# Designing a nanobody against a Dyadobacter HicB antitoxin

The target is a HicB family antitoxin from a type II toxin-antitoxin system of Dyadobacter.

Target sequence: MKKPKIVLEVIKEEDGFSAIADIDDKFIGTQGDNMDELKQNILEVVNLTFSEDGFTYSIDEIELRLPIEKPETLLH

Starting nanobody, numbered sequentially rather than by an antibody scheme: QLQLVESGGGLVQAGGSLRLSCTASGSIYAAGWFRQGPGKEREFVAVIFSNGRITYYVDSVKGRFTISRDNAKNTLYLQMNSLKSEDTAVYYCAAEDLYDIGSDYWGKGTRVTVSS

This is the structural model for those sequences.
């Protein structure tokens, strides 16, 4: 039994962020008012979702896939 | 636990429309439609959250499908327009329980067949 790789799609909304995933036949969705809150909510829901399988995740084990609006100006 | 029941699937000609419904037995947080075509893995179609914001559409359905929800009826909808043969699949409703973080629930699915 292998620890699932966690990848979430992150979407910027008008008033915050949302994250969704379909991992190992589980649907995960959460929101946050800012990226720090979103990351905390992601960590909580991922660990609650996979705790019955005996897995624990840190934030650095979770990949966030963000859409890039303009590649040449993204990092400002 | 939450029970989810889909309806509205059927046989339709390419270019046609269908409206899928999913009724939940209780309050839902994130909810969405998924589909699995013949010989394919299940994929996201659309996702909506309890505040009514539409978070996601897979690129292949953008501009053709619309997700919505009626929180008073605990019901999720998928309006499917301009249907293509590639949209042929079993469509599943899935939702997170608003009050049980980390718990997700799935319907049994409703079949959509798009003929040319």
């Amino acid at each position: 039994m292998k620890k699932p790789k966690i990848v979430l799609e992150v979407i910027k909304e008008e008033d915050g962020f949302s994250a969704i995933a379909d991992i190992d036949d589980k649907f995960i969705g959460t929101q946050g008012d800012n990226m720090d809150e979103l990351k905390q909510n992601i960590l909580e829901v991922v660990n609650l979702t996979f705790s019955e399988d005996g897995f624990t995740y840190s934030i650095d084990e979770i990949e966030l896939r963000l859409p890039i609006e303009k590649p040449e100006t993204l990092l400002h | 636990q939450l029970q989810l029941v889909e309806s509205g699937g059927g046989l339709v000609q390419a270019g046609g429309s269908l409206r899928l419904s999913c009724t939940a037995s209780g309050s839902i947080y994130a909810a969405g439609w998924f589909r699995q075509g013949p010989g394919k893995e299940r994929e996201f179609v659309a996702v909506i959250f309890s505040n009514g914001r539409i978070t996601y559409y897979v690129d292949s359905v953008k501009g053709r499908f619309t997700i919505s929800r009626d929180n008073a009826k605990n019901t999720l909808y998928l309006q499917m327009n301009s249907l293509k043969s590639e949209d042929t699949a079993v469509y599943y409703c899935a939702a997170e329980d608003l009050y049980d973080i980390g718990s997700d629930y799935w319907g049994k699915g409703t079949r959509v067949t798009v003929s040319s």

All structures here, and all judgments of whether binding rises, falls or holds, come from computation rather than measurement.

## The target's helix and the strand around Phe27

Binder Gly102 lies at the fringe of a target helix, grazing Val45, Leu48 and Thr49. What happens when G102L gives it a hydrophobic side chain?

Predicted affinity decreases sharply, and the variant has no reliable bound pose. Leucine would seem to suit these neighbors, but the loop may need glycine's small size or backbone freedom.

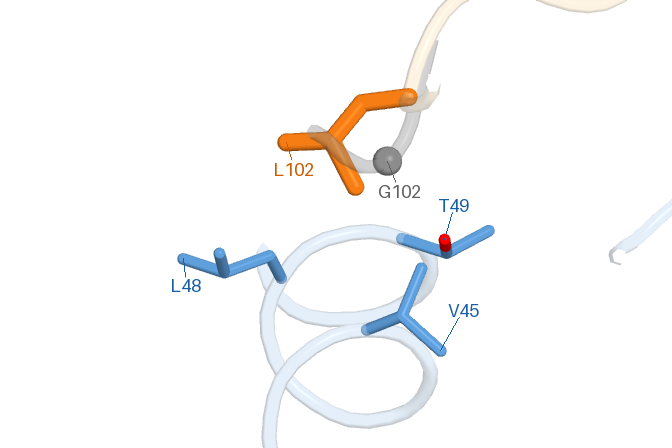
G102L is shown with target Val45, Leu48 and Thr49, with the old residue in gray, the new one in orange and the target's residues in blue. Dashes in these pictures mark polar contacts in a single prediction; the description keeps to bonds found in a majority of the models.

Binder Ala30 rests against Phe27 and Gly29 on a target strand. How does A30D fare?

It is predicted to be severely damaging, and the complex can no longer be modelled with confidence. A likely reason is that aspartate must shed water to approach a surface that offers no compensating charge.

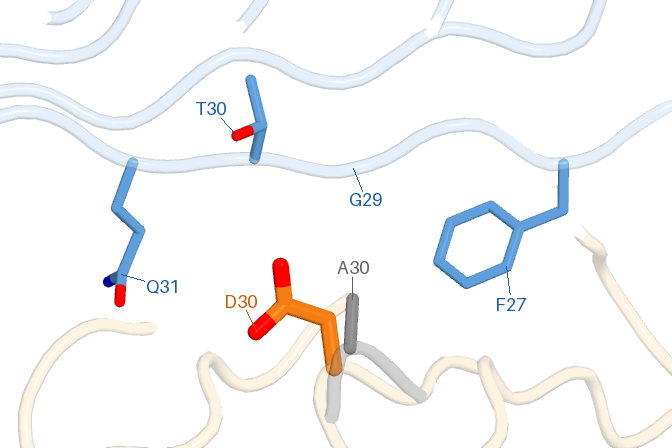
A30D is laid onto the earlier design's pose, beside target Phe27, Gly29, Thr30 and Gln31.

Binder Asp104 contacts target Lys26 and Phe27 and hydrogen bonds to the Phe27 backbone. What does D104E do by keeping the charge and adding a methylene group?

This substitution is expected to reduce affinity. No dependable pose emerges, so we can only suspect that the longer side chain fits poorly so close to the strand.

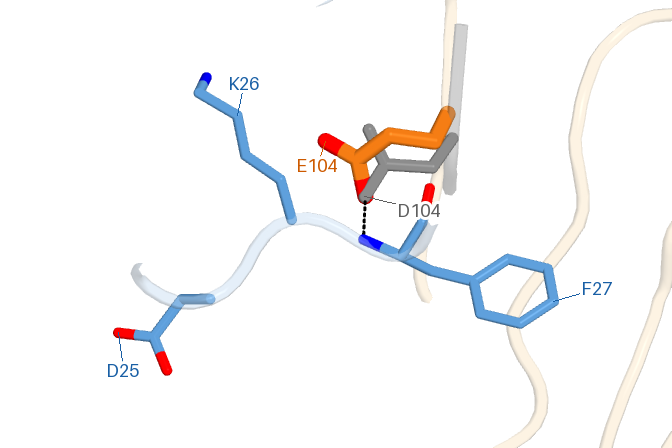
D104E is shown with target Asp25, Lys26 and Phe27.

Binder Ala94 also lies against target Phe27. What follows from enlarging it with A94I?

Predicted affinity decreases, and the binder's placement becomes uncertain. The space beside the aromatic ring may admit a methyl group but not a branched chain.

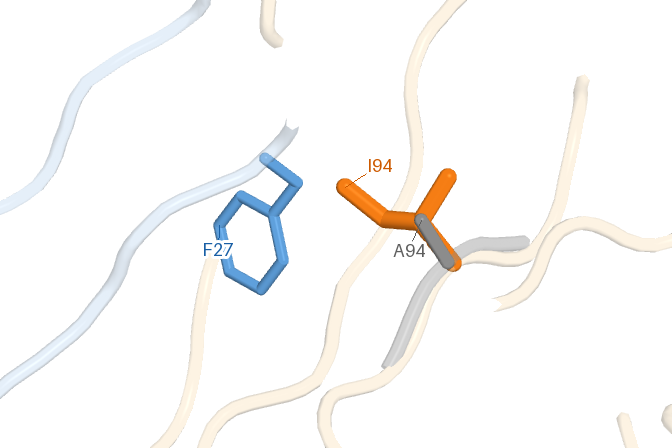
A94I appears next to target Phe27.

Return to binder Asp104, with its contacts to target Lys26 and Phe27. What if D104S shortens it and removes the charge?

Predicted affinity increases, and this variant becomes the current lead. Serine gives up Lys26 but keeps both the Phe27 contact and the backbone hydrogen bond. Elsewhere, binder Trp106 gains contacts with target Asp22 and Asp25, while binder Val47 loses Phe27. A small hydroxyl group plausibly makes the same bond at a lower cost of burial.

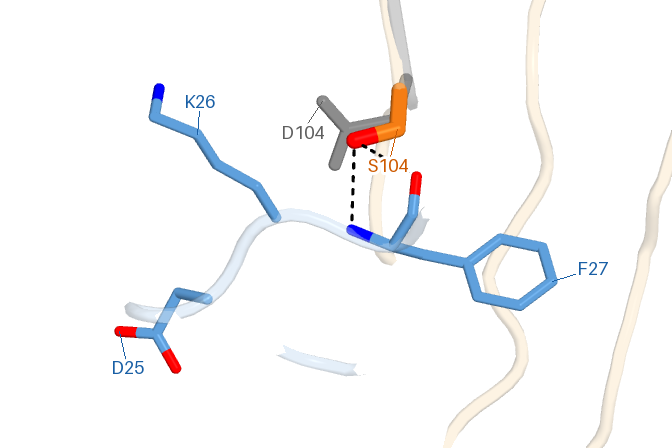
D104S is shown beside target Asp25, Lys26 and Phe27.

## The binder's loops and the framework beside them

In the current lead, binder Tyr29 hydrogen bonds to target Gln31, and binder Ile101 sits against target Val45 and Leu48. How do Y29H and I101L do together?

The pair is predicted to be damaging. His29 loses the bond and only brushes target Gly29, while Leu101 keeps both helix contacts and adds target Glu44. The lost bond may be responsible, but the two effects cannot be separated.

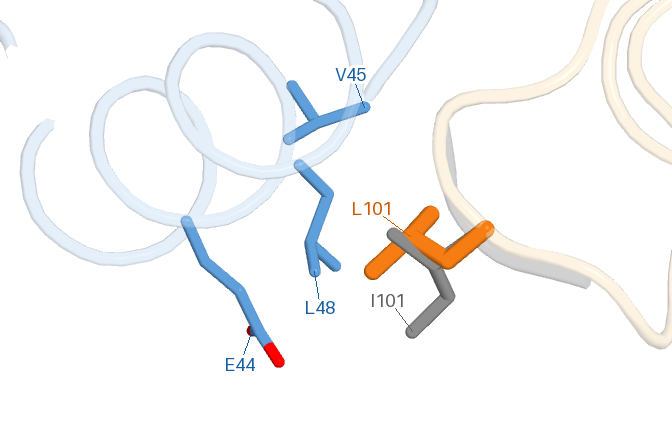
I101L is shown with target Glu44, Val45 and Leu48.

Binder Glu96 runs along target Phe27, Ile28 and Gly29 and hydrogen bonds to the Gly29 backbone, while the backbone of binder Gly102 now bonds to target Thr49. What comes of combining E96L with G102T?

Predicted affinity decreases steeply. Leu96 still meets target Phe27 and Gly29, and Thr102 meets Leu48 and Thr49, but both hydrogen bonds disappear. Binder Ala30 also loses its strand contacts, and Ile101 loses target Leu48. Packing alone seems a poor replacement for those bonds, though either substitution could be at fault.

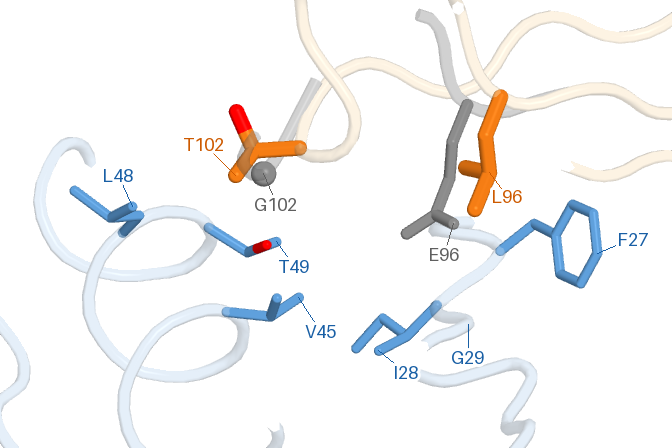
E96L and G102T are shown with target Phe27, Ile28, Gly29, Val45, Leu48 and Thr49.

Binder Gly32 only just reaches target Phe27. What is the effect of placing a leucine there with G32L?

It is expected to reduce affinity greatly, and no convincing complex is found. What looks like an empty space may be room that the target's ring needs.

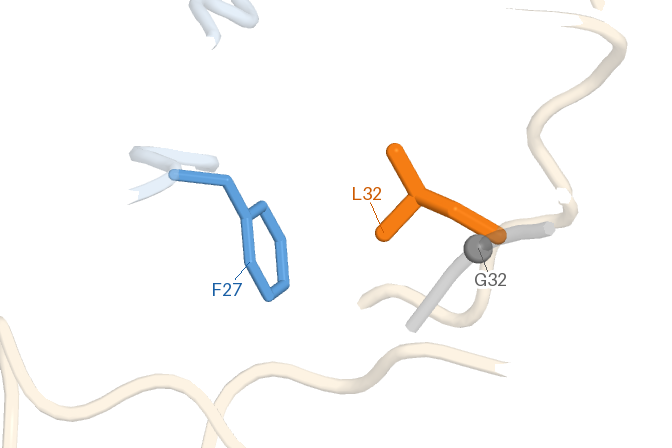
G32L appears beside target Phe27.

Binder Arg53 forms a salt bridge with target Asp15. Where does R53Y leave the design?

Predicted affinity decreases. Tyrosine makes only glancing contact with Asp15, so the loss of the charge pair is the likely cost.

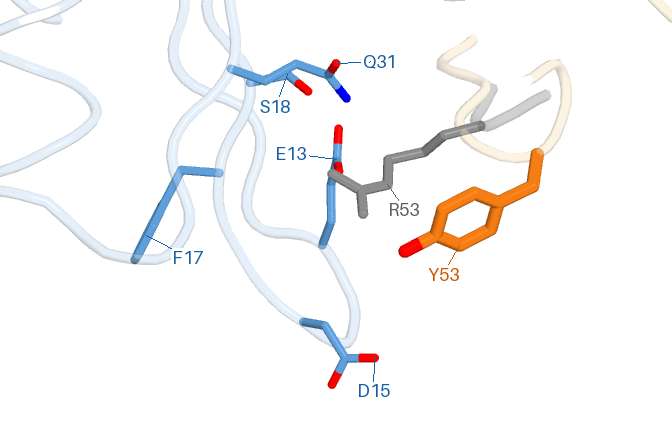
R53Y is shown with target Glu13, Asp15, Phe17, Ser18 and Gln31.

Consider binder Glu96 again, lying along the target strand and bonded to the Gly29 backbone. What if E96K reverses its charge?

The change is predicted to be highly damaging and leaves no trustworthy pose. Lysine is longer and still charged, and probably cannot reproduce the fit against the strand.

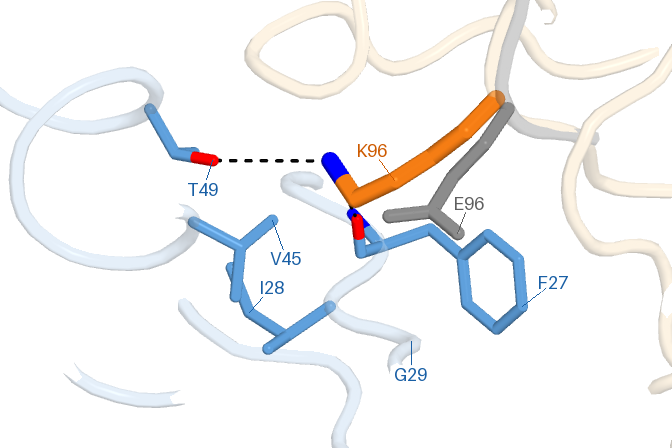
E96K is shown with target Phe27, Ile28, Gly29, Val45 and Thr49.

Isoleucine branches closer to the backbone than leucine does. How does G32I fare at the binder glycine that skims target Phe27?

Again predicted affinity decreases sharply, with no well-defined binding arrangement. Two shapes with the same outcome suggest that the difficulty is bulk itself.

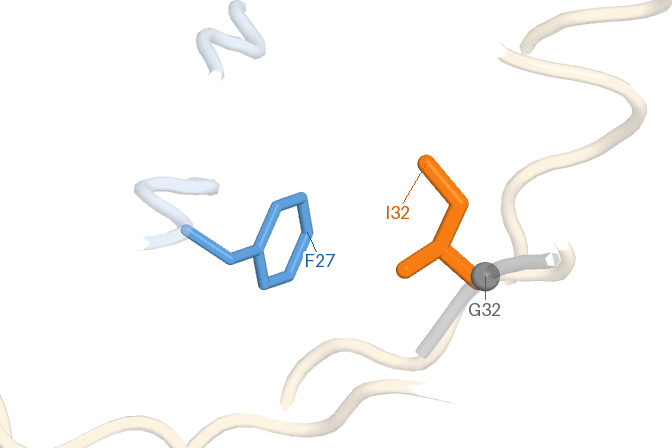
G32I is drawn next to target Phe27.

Glutamine has nearly the shape of glutamate but no charge. What does E96Q do where the binder meets target Phe27, Ile28 and Gly29?

It is expected to enhance affinity, and it joins D104S in the current lead. Gln96 keeps the same contacts and the bond to the Gly29 backbone. Binder Val47 regains target Phe27, while binder Ala30 loses Gly29 and Ile101 loses Leu48. A neutral amide is probably easier to bury, especially against an acidic target, and it can donate a hydrogen bond as well as accept one.

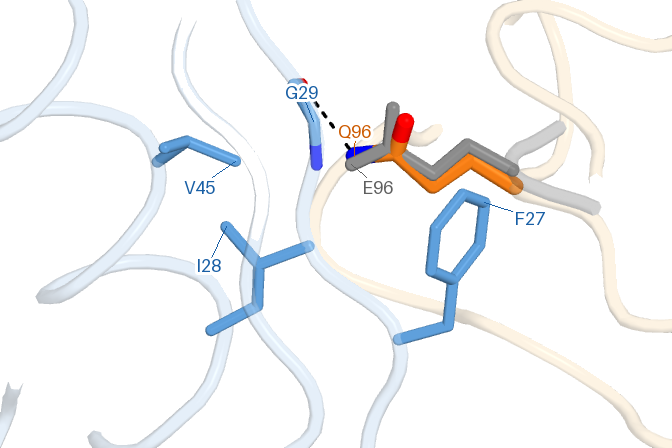
E96Q is shown with target Phe27, Ile28, Gly29 and Val45.

Binder Ile28 has no consistent contact with the target, and binder Ile54 merely grazes target Glu13. What should we expect from I28T with I54V?

The pair is predicted to be advantageous, and both are carried forward. Thr28 still has no lasting contact and Val54 still grazes Glu13, although binder Thr55 gains packing against target Ser18. These contacts do not readily explain the gain, and neither substitution can be credited alone.

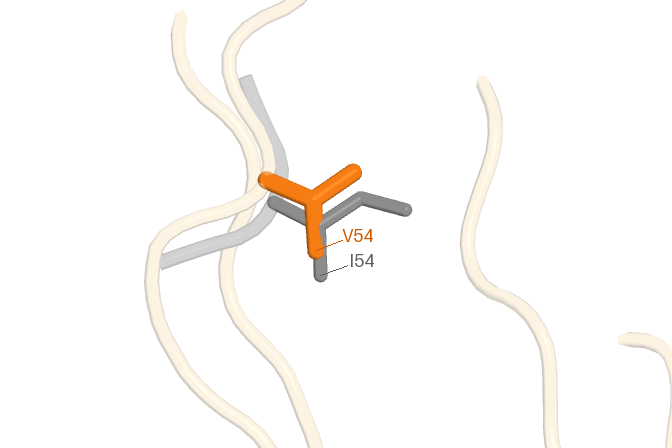
I54V is shown with no target residue close enough to be drawn.

## The target strand from Phe27 to Gly29

Binder Gly32 remains in marginal contact with target Phe27. What happens when G32W offers that ring an aromatic partner?

Predicted affinity decreases by a wide margin. Trp32 does reach target Phe27 and Ile28, and binder Tyr29, Val54 and Tyr56 gain contacts with target Gln31, Glu13 and Ile11, respectively. However, binder Ala30 loses Phe27, and binder Phe44 loses target Ala21 and Asp22. The large ring appears to disturb the existing fit, consistent with the other bulky residues tried here.

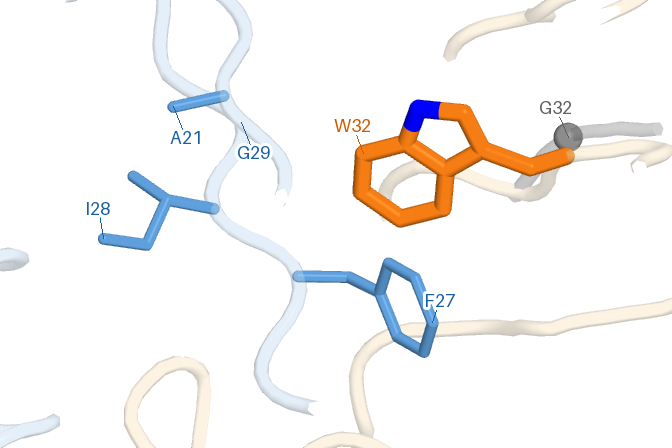
G32W is shown with target Ala21, Phe27, Ile28 and Gly29.

Binder Gln96 bonds to the target's Gly29 backbone, and binder Ile101 now touches only target Val45. How does Q96E combined with I101L compare with the current lead?

The variant is expected to reduce affinity. Glu96 keeps the strand contacts, Leu101 adds target Glu44 and Leu48, and binder Ala30 regains Gly29, while binder Thr55 loses its packing against Ser18. Given the earlier E96Q result, the restored charge probably contributes, but I101L is never tested alone.

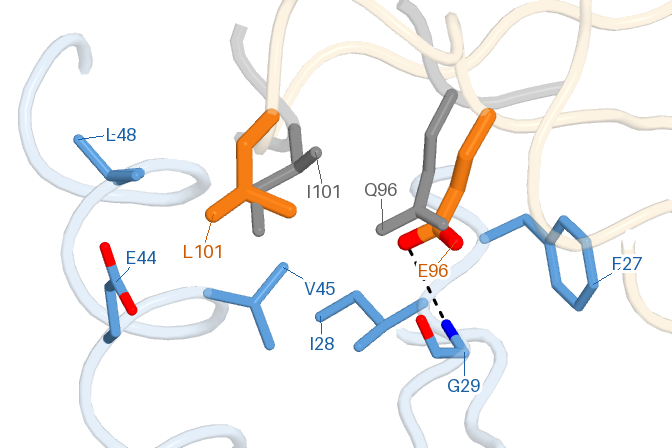
Q96E and I101L are shown with target Phe27, Ile28, Gly29, Glu44, Val45 and Leu48.

Binder Gln96 and Ser104 hydrogen bond to the target backbone at Gly29 and Phe27, respectively. What results from Q96S together with S104L?

The combination is predicted to be severely damaging, and its pose is unresolved. Serine may be too short to reach from position 96, and leucine's side chain cannot hydrogen bond, so both links may be lost.

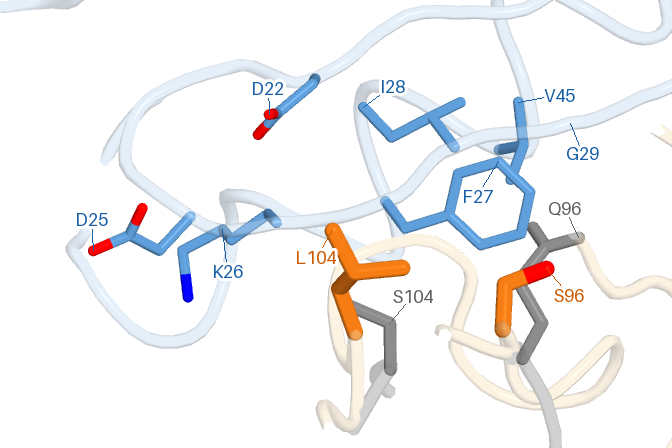
Q96S and S104L are laid onto the earlier design's pose, near target residues including Lys26, Phe27, Ile28 and Gly29.

## The target's sheet from Ile11 to Ile20

Binder Arg53 leans on target Glu13 and pairs with Asp15, while binder Gly102 lightly touches target Leu48 and Thr49. What if R53S and G102R remove one arginine and introduce another?

Predicted affinity decreases greatly. Ser53 hydrogen bonds to Glu13 but loses the Asp15 bridge. Arg102 contacts Leu48 and forms a salt bridge with target Glu52, and binder Thr55 gains target Ile11. These additions apparently fail to compensate, which fits the large predicted losses in the other variants that replace Gly102.

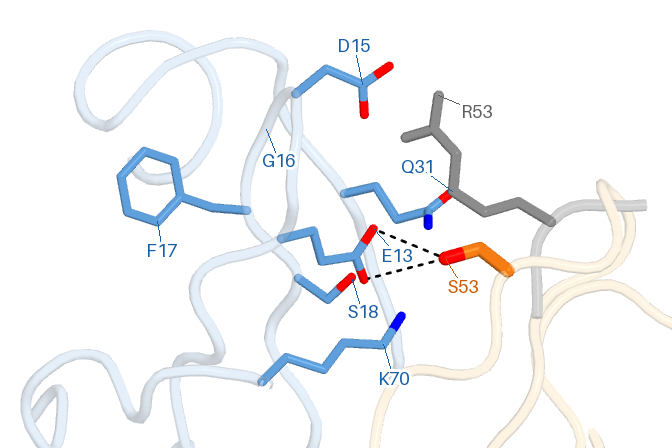
R53S is shown with target residues including Glu13, Asp15 and Ser18.

Binder Thr55 hydrogen bonds to target Glu13 and Ser18 and nestles against the latter. How does another polar residue do in T55H?

This substitution is expected to reduce affinity. His55 makes no persistent target contact, although binder Trp106 picks up target Phe27. The ring probably cannot put its polar atoms where threonine holds its hydroxyl.

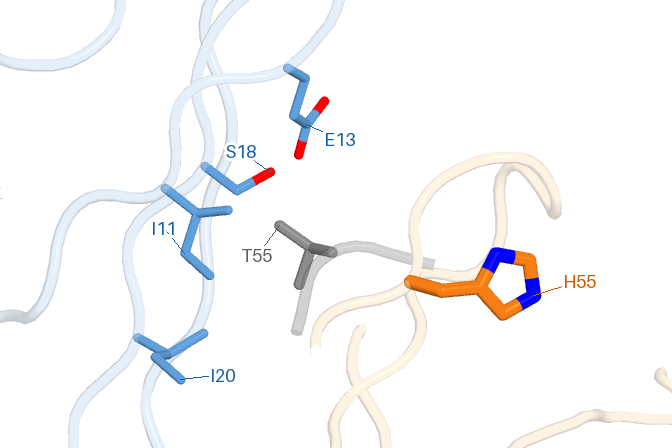
T55H is shown with target Ile11, Glu13, Ser18 and Ile20.

Binder Tyr56 rests on target Ile20. What does a smaller hydrophobic residue bring in Y56V?

Predicted affinity decreases. Val56 touches target Ile11 instead, and binder Phe44 loses target Ala21, Asp22 and Phe27, even as binder Trp106 gains Phe27. Tyrosine may therefore help to seat the neighboring framework as well as make its own contact.

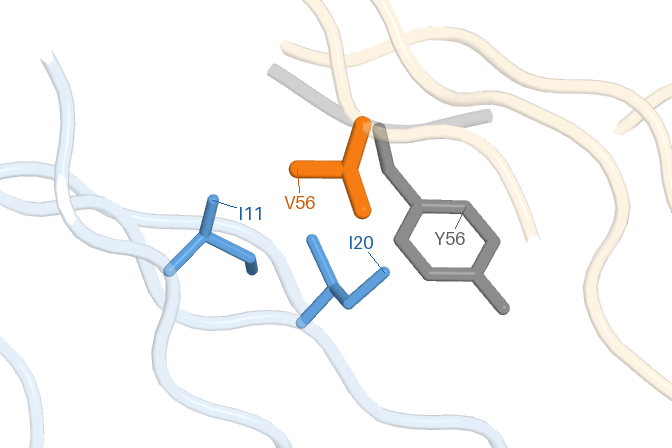
Y56V appears with target Ile11 and Ile20.

## The interface as a whole

The best design carries I28T, I54V, E96Q and D104S. Its predicted affinity is far higher than that of the starting nanobody, and its interface is modelled with confidence.

Final sequence: QLQLVESGGGLVQAGGSLRLSCTASGSTYAAGWFRQGPGKEREFVAVIFSNGRVTYYVDSVKGRFTISRDNAKNTLYLQMNSLKSEDTAVYYCAAQDLYDIGSSYWGKGTRVTVSS

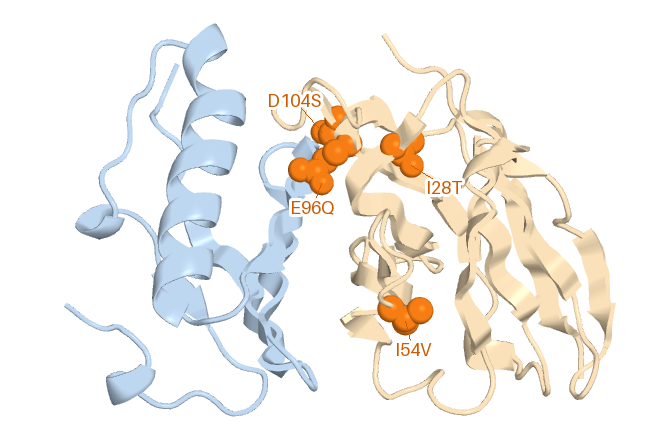
The whole final complex is shown with the target in pale blue, the binder in pale orange and the side chains that differ from the start as orange spheres.

What, then, does this target want from a binder? The predictions favor a close hydrophobic fit around target Phe27, supplied by binder Ala30, Phe34, Phe44, Val47 and Ala94, with Phe44, Val47, Phe49 and Tyr56 covering target Ile20. Along the strand, they favor neutral polar side chains that reach the target backbone: glutamine at binder position 96 and serine at 104.

Around this center, the favored design pairs binder Arg42 with target Asp22 and Asp25, and binder Arg53 with target Asp15. Binder Thr55 bonds to target Glu13 and Ser18, Trp106 lies against target Asp22 and Asp25, and Ile101 meets the helix at Val45. Binder Thr28 and Val54 are favored as a pair, for reasons that remain unclear.

The predictions argue against adding bulk at binder Gly32, Ala94 or Gly102, against charge at positions 30, 96 and 104, and against giving up the interactions of Arg53, Thr55 or Tyr56. New contacts alone are a poor guide here, since several variants gain them and still lose predicted affinity.